Side-chain replacements in an antibody Fv against a Bacillota antitoxin

The target is a ribbon-helix-helix domain protein from Bacillota, the antitoxin component of a toxin-antitoxin system. The sequence used here may be just one domain of it.

Target sequence: MMEAIYTFNGKDITMNVCLQIRAVVNIIQEQLNLSFEDAMLEFYRSETYKTLQQTENALWAESPEFITDMFFAEREGREF

Its site combines helical surface in the C-terminal half with loops from both ends of the chain. The binder is an antibody Fv, made of a heavy and a light variable domain.

Starting design: VH: EVKLLESGPGLVAPSESLSITCTISGFPFKFGSVSWIRQPPGKGLEWLGVIWYNGRIHFNSLFKSRLSITRDNSKSQVFLEMDSLQTDDTAMYYCAKYVHQQGMDYWGQGTSVTVSS VL: EIVMTQSPKFMSTSIGDRVNITCKATQNVGDYVTWYQQKPGQSPQALIFLAEFQFTGVPARFTGSGSGTDFTLTINNVKSEDLADYFCLQNKTPPHTFGSGTKLEIK

Backbone model:
């Protein structure tokens, strides 16, 4: 039995979070003109990604655009 | 704790305008997206529109010509305006926090609006 | 506009029973269905999102299933406090639309 990496209220949401990460990284890749791997590194180092991993806050249920806007606000030193 | 509170006029004369303020508190990611919904007495829920966190708006086409939705992030408030009210606009009016994959997760208590001469 | 056809419109049940409430969408909405409970005199309360996930604080006896066009809310072990109207919502495609509601009565 594979262990769930992410849960929400006792449910396995690992696929939901992974799809969200992929969607966000794709937007970052396009906007910054980076390879997928470099965009993934930029996102994984962010406080936005750390917040996304804390699944009880339900950020994983927002749109990829919402999460990406949060990422760029952080990157640019703006309040989101 | 996320809270939403509607404040409206209560009674409106036919053909007049409605203005409702939604005041939001307890939101950890700043001011989010807000939907407006109404419920005529004894009837179901009717979606009026949404204003997203970034200020973009989508109206239900049935009401689009009469509606205005605006937001003031510095006051954590969203405003609904509706023109040319008639008696069938009598309803409980709600604001609710909107989340893309959750729909409306937190609702205000609603404000009753009666359209009567 | 996507119409959400909800059934039954009324249901009378006993404490301890299992209740199923269905919504059928006129177009594919994926899993973008949310279920709400509205007790008499109150605003709606969110129960289930993405067809199957419970909101925080919702009792485990409320479950959801379905995808595409056919969705079910299941209430296991019905309790007296479950007397309410129940609504589905689709939010895949604006205008966002609610089901007409199911009134649940407890015998």
């Amino acid at each position: 039995m594979m262990e769930a990496i992410y849960t929400f209220n006792g449910k396995d949401i690992t696929m939901n979070v992974c799809l969200q990460i992929r969607a966000v990284v794709n937007i970052i890749q396009e906007q910054l003109n980076l390879s997928f791997e470099d965009a993934m590194l930029e996102f994984y180092r962010s406080e936005t990604y750390k917040t996304l991993q804390q699944t009880e806050n339900a950020l994983w249920a927002e749109s990829p655009e919402f999460i990406t806007d949060m990422f760029f606000a952080e990157r640019e030193g703006r309040e989101f | 704790e996320v809270k939403l509170l509607e404040s409206g006029p209560g009674l409106v004369a036919p053909s007049e305008s409605l203005s409702i303020t939604c005041t939001i508190s307890g939101f950890p990611f700043k001011f989010g997206s807000v939907s407006w919904i109404r419920q005529p007495p004894g009837k179901g829920l009717e979606w009026l529109g949404v204003i997203w966190y970034n200020g973009r708006i989508h109206f239900n086409s049935l009401f689009k010509s009469r509606l205005s939705i605006t937001r003031d992030n510095s006051k954590s408030q969203v405003f609904l305006e509706m023109d040319s009210l008639q008696t069938d606009d009598t309803a409980m009016y709600y604001c609710a926090k909107y989340v893309h994959q959750q729909g409306m997760d937190y609702w205000g208590q609603g404000t009753s609006v009666t359209v009567s001469s | 506009e996507i119409v959400m056809t909800q059934s039954p419109k009324f249901m009378s049940t006993s404490i301890g029973d299992r209740v199923n409430i269905t919504c059928k969408a006129t177009q594919n909405v994926g899993d973008y269905v949310t279920w709400y409970q509205q007790k008499p005199g109150q605003s709606p309360q969110a129960l289930i999102f993405l067809a199957e996930f419970q909101f925080t604080g919702v009792p485990a006896r409320f479950t959801g299933s379905g995808s595409g066009t056919d969705f079910t809310l299941t209430i296991n072990n019905v309790k007296s406090e479950d007397l309410a109207d129940y609504f589905c919502l689709q939010n895949k495609t604006p205008p966002h639309t609610f089901g007409s509601g199911t009134k649940l009565e407890i015998k």

Binder residues carry the prefix H: or L: for heavy or light chain, and target residues have no prefix. Numbering is sequential along each chain and follows no antibody scheme. At the outset, CDR-H1 and CDR-H2 face the region around F66, D69 and M70, CDR-H3 lies along W60 to S63, and the light chain meets W60 and the loop from F8 to I13.

Every structure here, and every gain, loss or tie, is a computational estimate and not a measurement. Each step makes its replacements in the running best and is compared with it.

1. L:F49->L is predicted to diminish binding greatly. This framework phenylalanine sits against the target's F8 and W60, whereas leucine makes no lasting contact with the target. The backbone hydrogen bond from L:E52 to K11 also disappears. Leucine is still hydrophobic, so the likely problem is shape and reach: it cannot offer the broad, flat face that suits two aromatic partners. The starting design remains the running best.

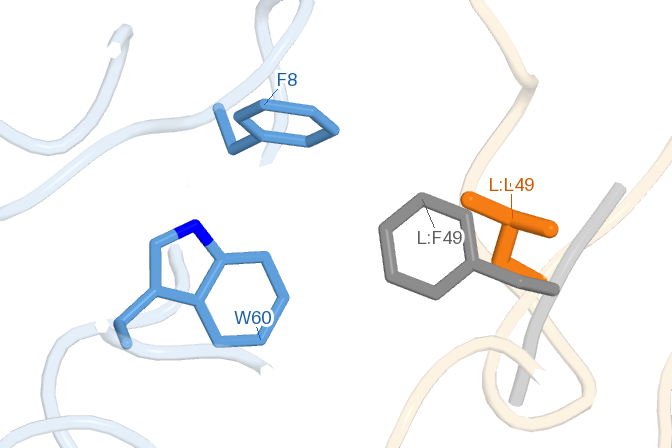
L:F49->L beside F8 and W60, with the old side chain in gray, the new one in orange and the target's residues in blue. Only one of the repeated predictions is pictured each time, with dashes for its possible hydrogen bonds; some don't hold up in repeat predictions, and the text doesn't count them.

2. H:Y53->D + L:F53->L underperforms badly in silico and is dropped. H:Y53, in CDR-H2, rests against F66, D69 and F80 and hydrogen-bonds to D69 and the F66 backbone, while L:F53, in CDR-L2, covers K11 and I13. The variant cannot be placed reliably on the target, so there are no new contacts to inspect. Trading a ring for a short acid near D69 could cost packing and add repulsion, but the light-chain replacement may contribute too.

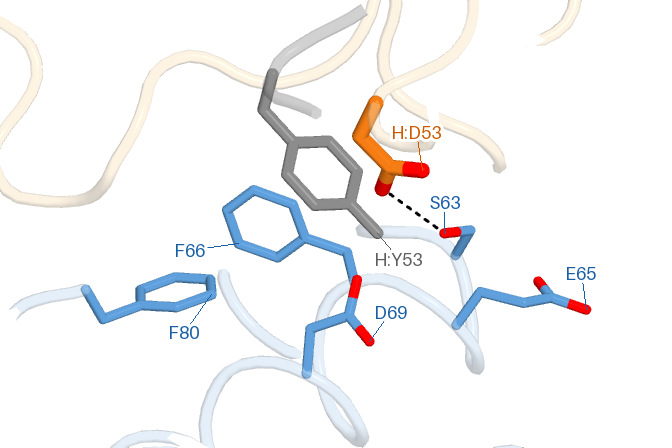
H:Y53->D with the target's S63, E65, F66, D69 and F80.

3. L:E52->M + L:F55->L is strongly disfavored by the calculation. Both positions are in CDR-L2. The backbone of L:E52 hydrogen-bonds to K11, but with methionine there the residue keeps no steady hold on the target. Position L:55 only grazes N9 with either side chain. Losing an acid near a lysine, or shifting the loop, might matter, although such small contact changes hardly explain so large a drop. Neither replacement is kept.

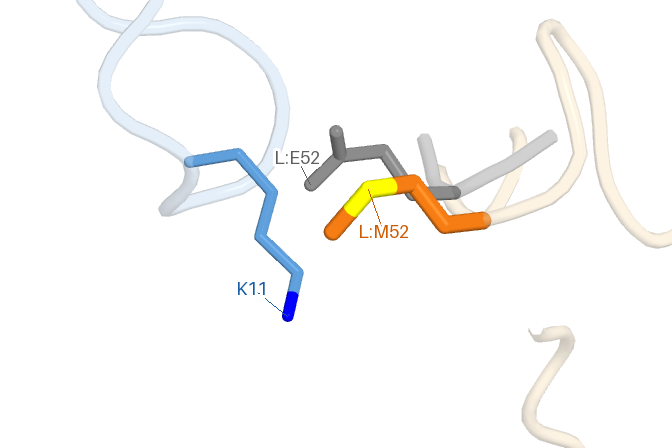
L:E52->M next to the target's K11.

4. H:V99->N, made alone, is predicted to be very damaging. The valine in CDR-H3 nestles against A61 and E62, and with asparagine the calculation finds no dependable binding arrangement. The two side chains are similar in size, which suggests that this spot needs valine's nonpolar surface or branched shape. An amide pressed against alanine's methyl group would give up water without gaining a good partner. Valine stays.

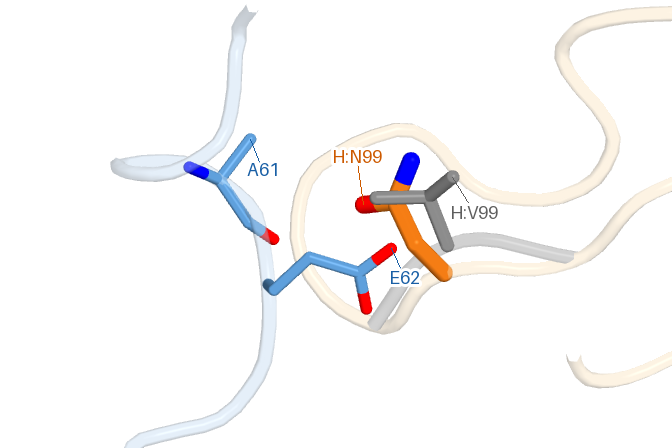
H:V99->N near A61 and E62, with the variant laid onto the earlier design's pose.

5. H:P28->I + H:Q102->M outperforms the starting design in silico and becomes the running best. In CDR-H1, proline has no stable target contact, while isoleucine reaches N57. In CDR-H3, glutamine touches only A61, while methionine extends over F8 and A58 as well, a nonpolar patch that should suit its flexible, greasy chain. H:F29 also picks up L59, and L:E52 loses its hydrogen bond to K11. Added hydrophobic contact is a plausible cause, but the credit cannot be divided between the replacements.

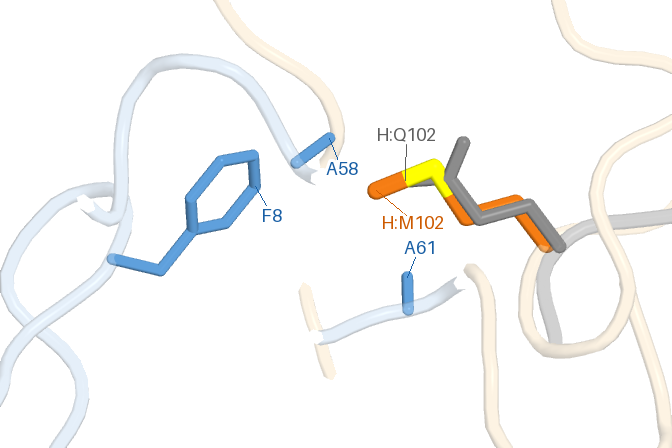
H:Q102->M with the target's F8, A58 and A61.

6. H:K30->R is predicted to be tolerated, with no real gain. Lysine at this CDR-H1 position forms a salt bridge with E79 and leans on F80. Arginine does both and adds a hydrogen bond to the F80 backbone. An extra bond near the probably mobile end of the target may be worth little, since water can satisfy the same groups. The running best keeps lysine.

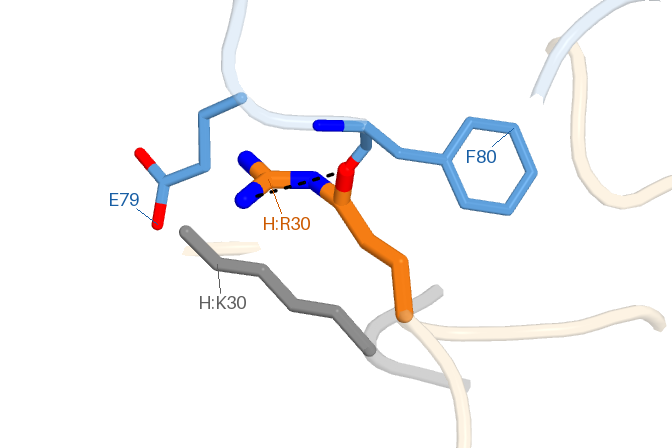
H:K30->R beside the target's E79 and F80.

7. H:Q101->K is predicted to boost binding and is carried forward. Glutamine at this CDR-H3 position hydrogen-bonds to the W60 backbone, touches A61 and pairs with A61 backbone to backbone. Lysine gives up the bond to W60, preserves both interactions with A61 and reaches Q20. No salt bridge appears, so the benefit may come from its long aliphatic stem lying along the target, though the contacts do not settle this.

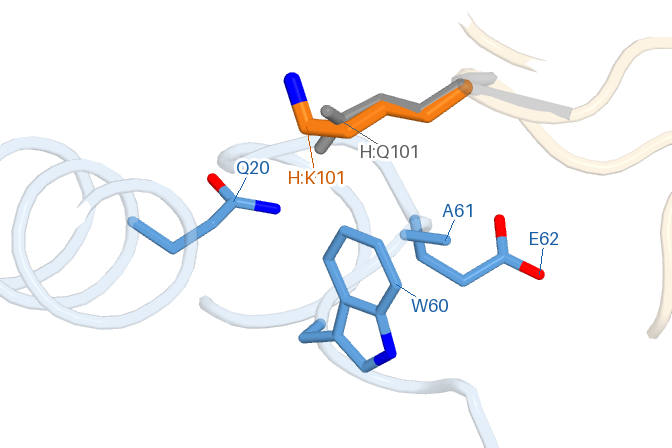
H:Q101->K among the target's Q20, W60, A61 and E62.

8. H:F29->W + H:Y53->I underperforms the running best by a wide margin in silico. Tryptophan in CDR-H1 retains the phenylalanine's contacts with N57, L59, F66 and M70 and adds F80. Isoleucine at H:53 still meets F66 and F80, but loses all contact with D69 and the hydrogen bond that tyrosine now makes to the E65 backbone. Those polar losses are the more visible suspect, although the bulkier indole could also fit poorly. The pair is discarded.

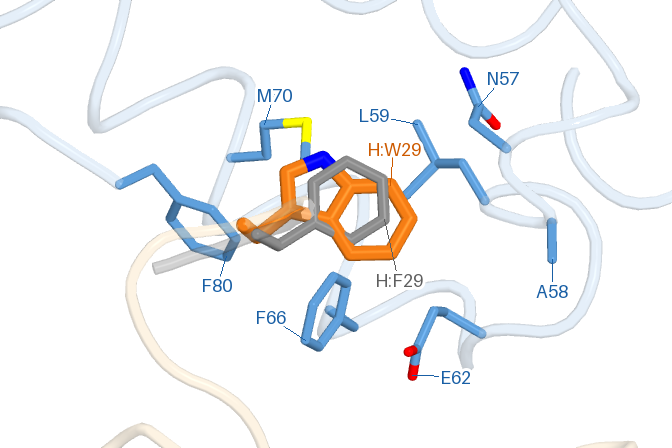
H:F29->W with the target's N57, A58, L59, E62, F66, M70 and F80.

9. H:K30->T + L:F53->I is favored by the calculation, giving a new running best. Threonine abandons the salt bridge with E79 and tucks against F66 and F80. Isoleucine at L:53 stays on K11 but no longer reaches I13. Elsewhere, H:I28 leaves N57 and H:F31 leaves F80. A small branched residue may suit the aromatic patch better than a long charged one, but neither replacement is tested alone and the contacts explain the gain only partly. The salt bridge, at least, appears dispensable.

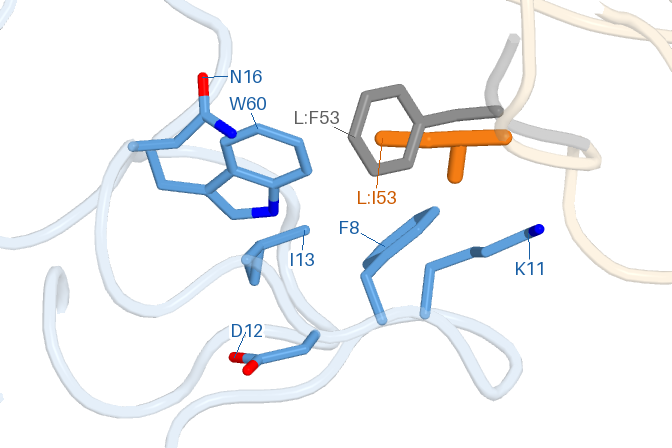
L:F53->I with the target's F8, K11, D12, I13, N16 and W60.

10. L:F55->L, on its own, is predicted to be neutral and is not adopted. Either side chain merely brushes N9, so the ring seems to do little at the interface. This points to L:E52->M as the likelier cause of the drop in step 3, with the caveat that the surrounding design has changed since then.

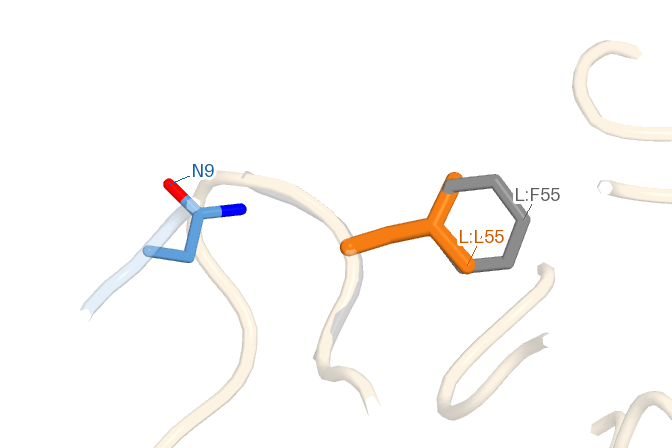
L:F55->L near the target's N9.

11. H:V99->Y + L:E52->T is predicted to diminish binding sharply and is set aside. Tyrosine adds A58 to valine's contacts with A61 and E62, while threonine loses the glutamate's faint touch on K11. H:I28 regains N57, and H:H100 forms a backbone hydrogen bond with A61. However, H:T30 comes off F66, H:Y53 comes off F80, and L:Q54 loses its backbone hydrogen bond to N9. A large ring at H:99 may nudge the whole Fv out of register, but the effect of threonine cannot be separated out.

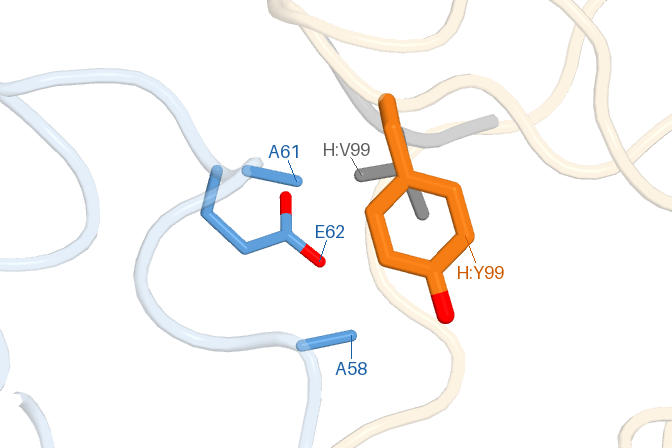
H:V99->Y beside the target's A58, A61 and E62.

12. With H:K101->L + L:E52->D, the calculation sees essentially no change, so the running best stands. Leucine reproduces the lysine's present contacts, lying against W60 and A61 and keeping the backbone pairing with A61. Aspartate restores the backbone hydrogen bond from L:52 to K11, while H:T30 loses F66 and H:Y53 loses F80. Unless opposing effects cancel, H:101 seems to need an aliphatic surface more than a positive charge.

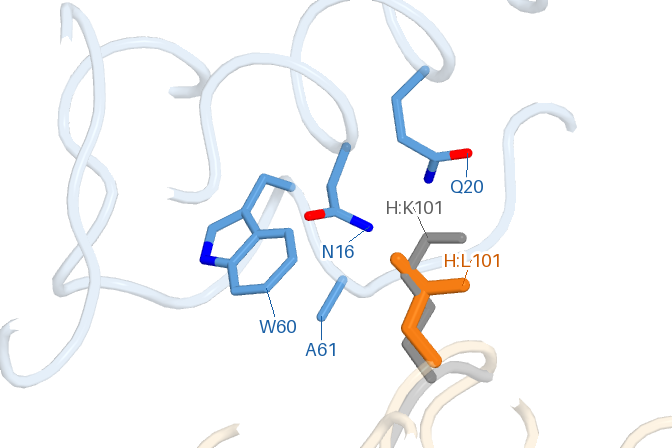
H:K101->L with the target's N16, Q20, W60 and A61.

13. H:Y53->Q + L:F55->L is predicted to be severely damaging and goes no further. Tyrosine here hydrogen-bonds to D69 and the backbones of E65 and F66, and presses against F66, D69 and F80. Glutamine retains only a contact with F66, and L:55 still just skims N9. Because L:F55->L alone is neutral in this same design, the loss can reasonably be assigned to H:53. A flexible amide apparently cannot stand in for a rigid ring that holds its polar group in place.

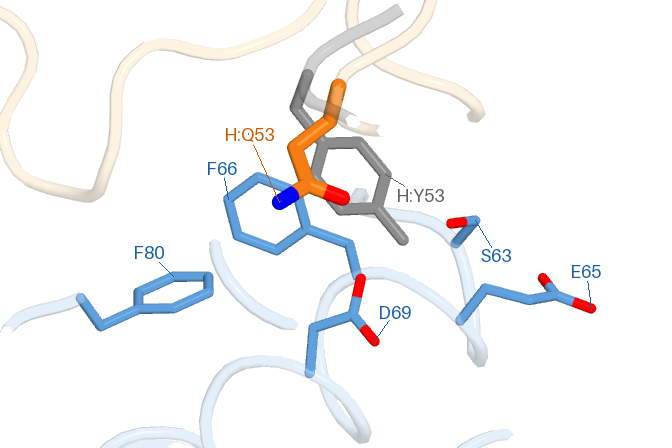
H:Y53->Q among the target's S63, E65, F66, D69 and F80.

14. H:F29->W + H:V99->H is disfavored by the calculation, despite a richer set of contacts at both positions. Tryptophan adds F80 to the phenylalanine's T51, N57, L59, F66 and M70. Histidine keeps A61 and E62, reaches A58, and hydrogen-bonds to E62 and the A58 backbone. Meanwhile H:Y53 loses F80 and H:K101 loses W60. The larger side chains may be gaining contacts at their neighbors' expense, and either could be responsible. Both are left behind.

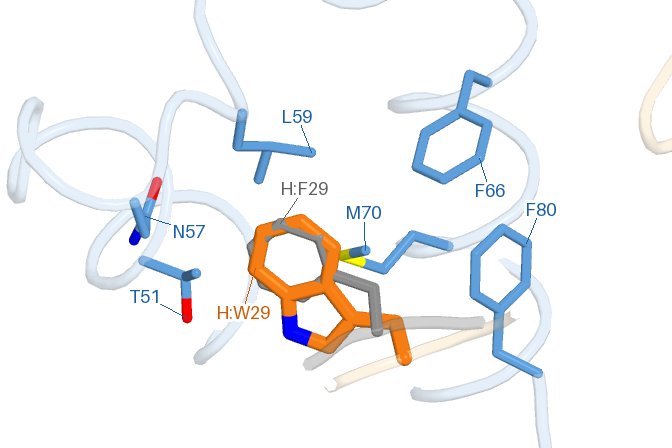
H:F29->W with the target's T51, N57, L59, F66, M70 and F80.

15. H:Y53->F + L:L50->G falls far short of the running best in silico. Phenylalanine lies against E65, F66 and D69, but makes none of the tyrosine's hydrogen bonds and misses F80. Glycine removes the CDR-L2 side chain that rests on W60. H:T30 also loses F66, and H:K101 loses W60. Both the missing hydroxyl and the thinner cover over W60 are credible causes, so this step does not isolate the value of either. The pair is not retained.

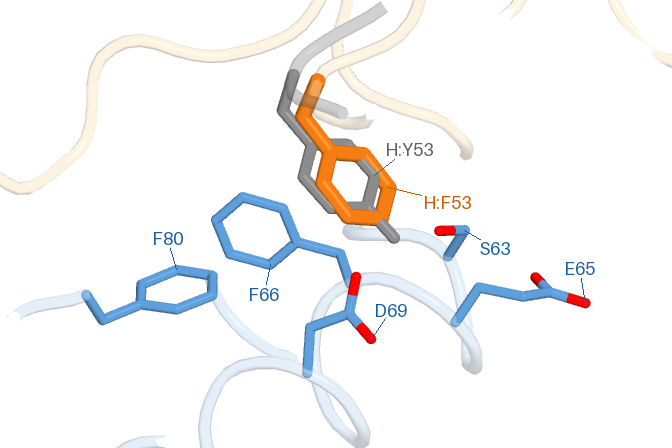
H:Y53->F beside the target's S63, E65, F66, D69 and F80.

16. For H:Y53->V + L:I53->H, the calculation predicts a large loss of binding, and the running best is unchanged. No trustworthy model of the complex emerges. Valine has neither the reach nor the hydroxyl that tyrosine uses around E65, F66 and D69, and histidine puts a polar ring where isoleucine lies along K11. The result agrees with the other replacements of H:Y53, though the histidine may share the blame.

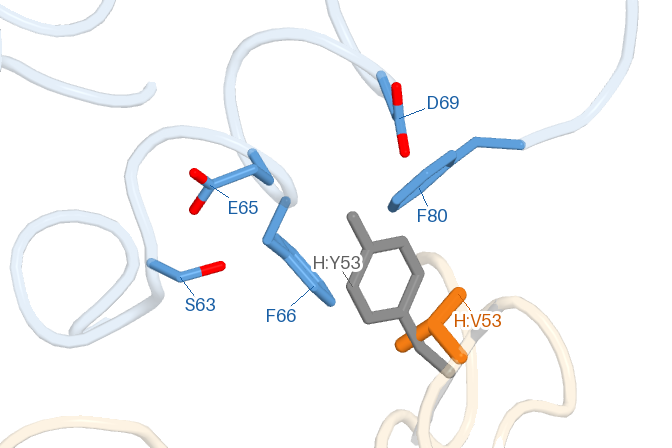
H:Y53->V near S63, E65, F66, D69 and F80, with the variant laid onto the earlier design's pose.

17. L:F49->L + L:L50->S is predicted to be damaging and is dropped. L:F49 touches F8 and W60, and L:L50 touches W60, but neither new residue stays in contact with the target. H:K101 also slips off W60. H:M102 moves onto it and L:E52 gains a salt bridge with K11, yet these do not make up the difference. As in step 1, the aromatic patch seems to need substantial nonpolar cover from the light chain.

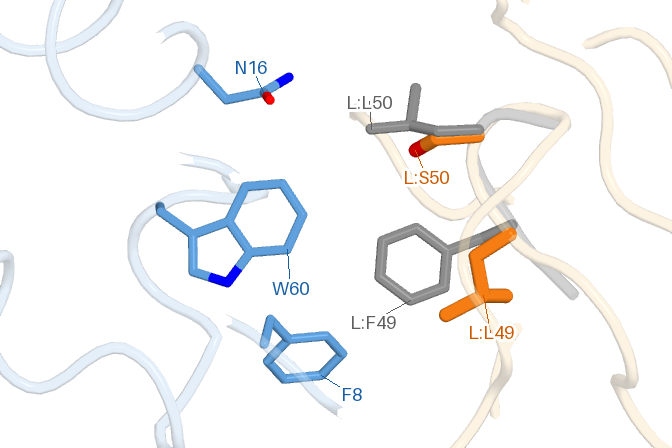
L:F49->L + L:L50->S with the target's F8, N16 and W60.

18. L:E52->Q + L:T56->L performs about level with the running best in silico and is not adopted. Glutamine, like glutamate, hardly touches K11. At the end of CDR-L2, leucine exchanges the threonine's hydrogen bond to N9 for packing against F8 and N9, and L:F55 gains a backbone hydrogen bond to N9. This looks like an even trade. It also suggests that L:52 need not be charged, so charge loss alone is a poor explanation for step 3.

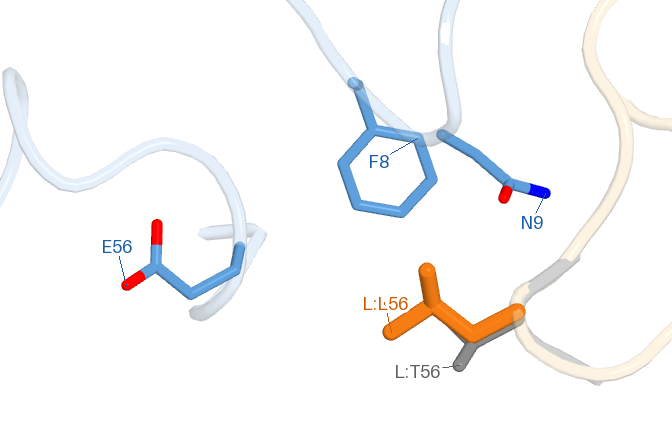
L:T56->L with the target's F8, N9 and E56.

The overall best is the design from step 9, carrying H:P28->I + H:K30->T + H:Q101->K + H:Q102->M + L:F53->I. It is predicted to bind far better than the starting design, and its interface is modelled with confidence.

Final design: VH: EVKLLESGPGLVAPSESLSITCTISGFIFTFGSVSWIRQPPGKGLEWLGVIWYNGRIHFNSLFKSRLSITRDNSKSQVFLEMDSLQTDDTAMYYCAKYVHKMGMDYWGQGTSVTVSS VL: EIVMTQSPKFMSTSIGDRVNITCKATQNVGDYVTWYQQKPGQSPQALIFLAEIQFTGVPARFTGSGSGTDFTLTINNVKSEDLADYFCLQNKTPPHTFGSGTKLEIK

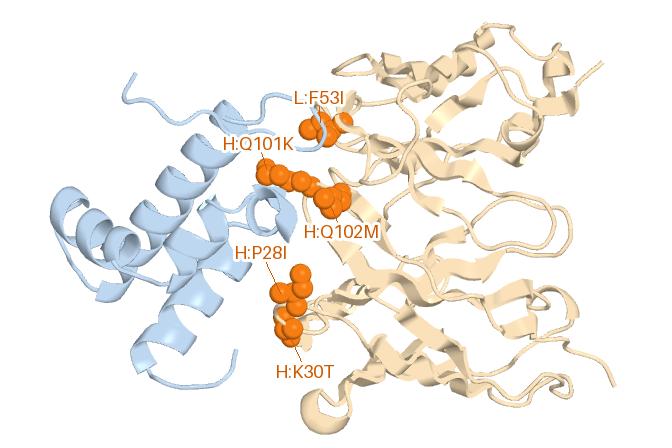
The whole final complex, with the target in pale blue, the binder in pale orange and the side chains that differ from the start as orange spheres.

What the predictions favor for this target is close nonpolar packing, secured by well-placed hydrogen bonds. Around E65, F66, D69 and F80 they favor tyrosine at H:53, which supplies both a ring and a hydroxyl; every variant lacking it does much worse, although each carries a second replacement. Nearby, H:F29 spans T51, N57, L59, F66 and M70, and the small H:T30 fits against F66 and F80.

Along W60 to S63, the favored CDR-H3 has a compact valine at H:99, a side chain with an aliphatic stretch at H:101, such as lysine or apparently leucine, and methionine at H:102 reaching F8 and A61. H:H100 rests on E62 and S63 and H:K97 forms a salt bridge with E62, but neither is varied here. On the light chain, the predictions favor an aromatic L:F49 against F8 and W60, backed by the hydrophobic L:L50. L:I53 lies along K11, while L:Q54 and L:T56 hydrogen-bond to N9. Positions L:55 and L:56 look more forgiving, and L:52 accepts aspartate or glutamine in the pairs tried, with methionine and threonine suspect.

The calculations argue against replacing H:Y53, shrinking the side chains that cover W60, or putting a polar or bulky residue at H:99, and they give no support to tryptophan at H:29. Above all, an extra hydrogen bond, salt bridge or touching residue does not by itself improve predicted binding, especially when established contacts are lost along the way.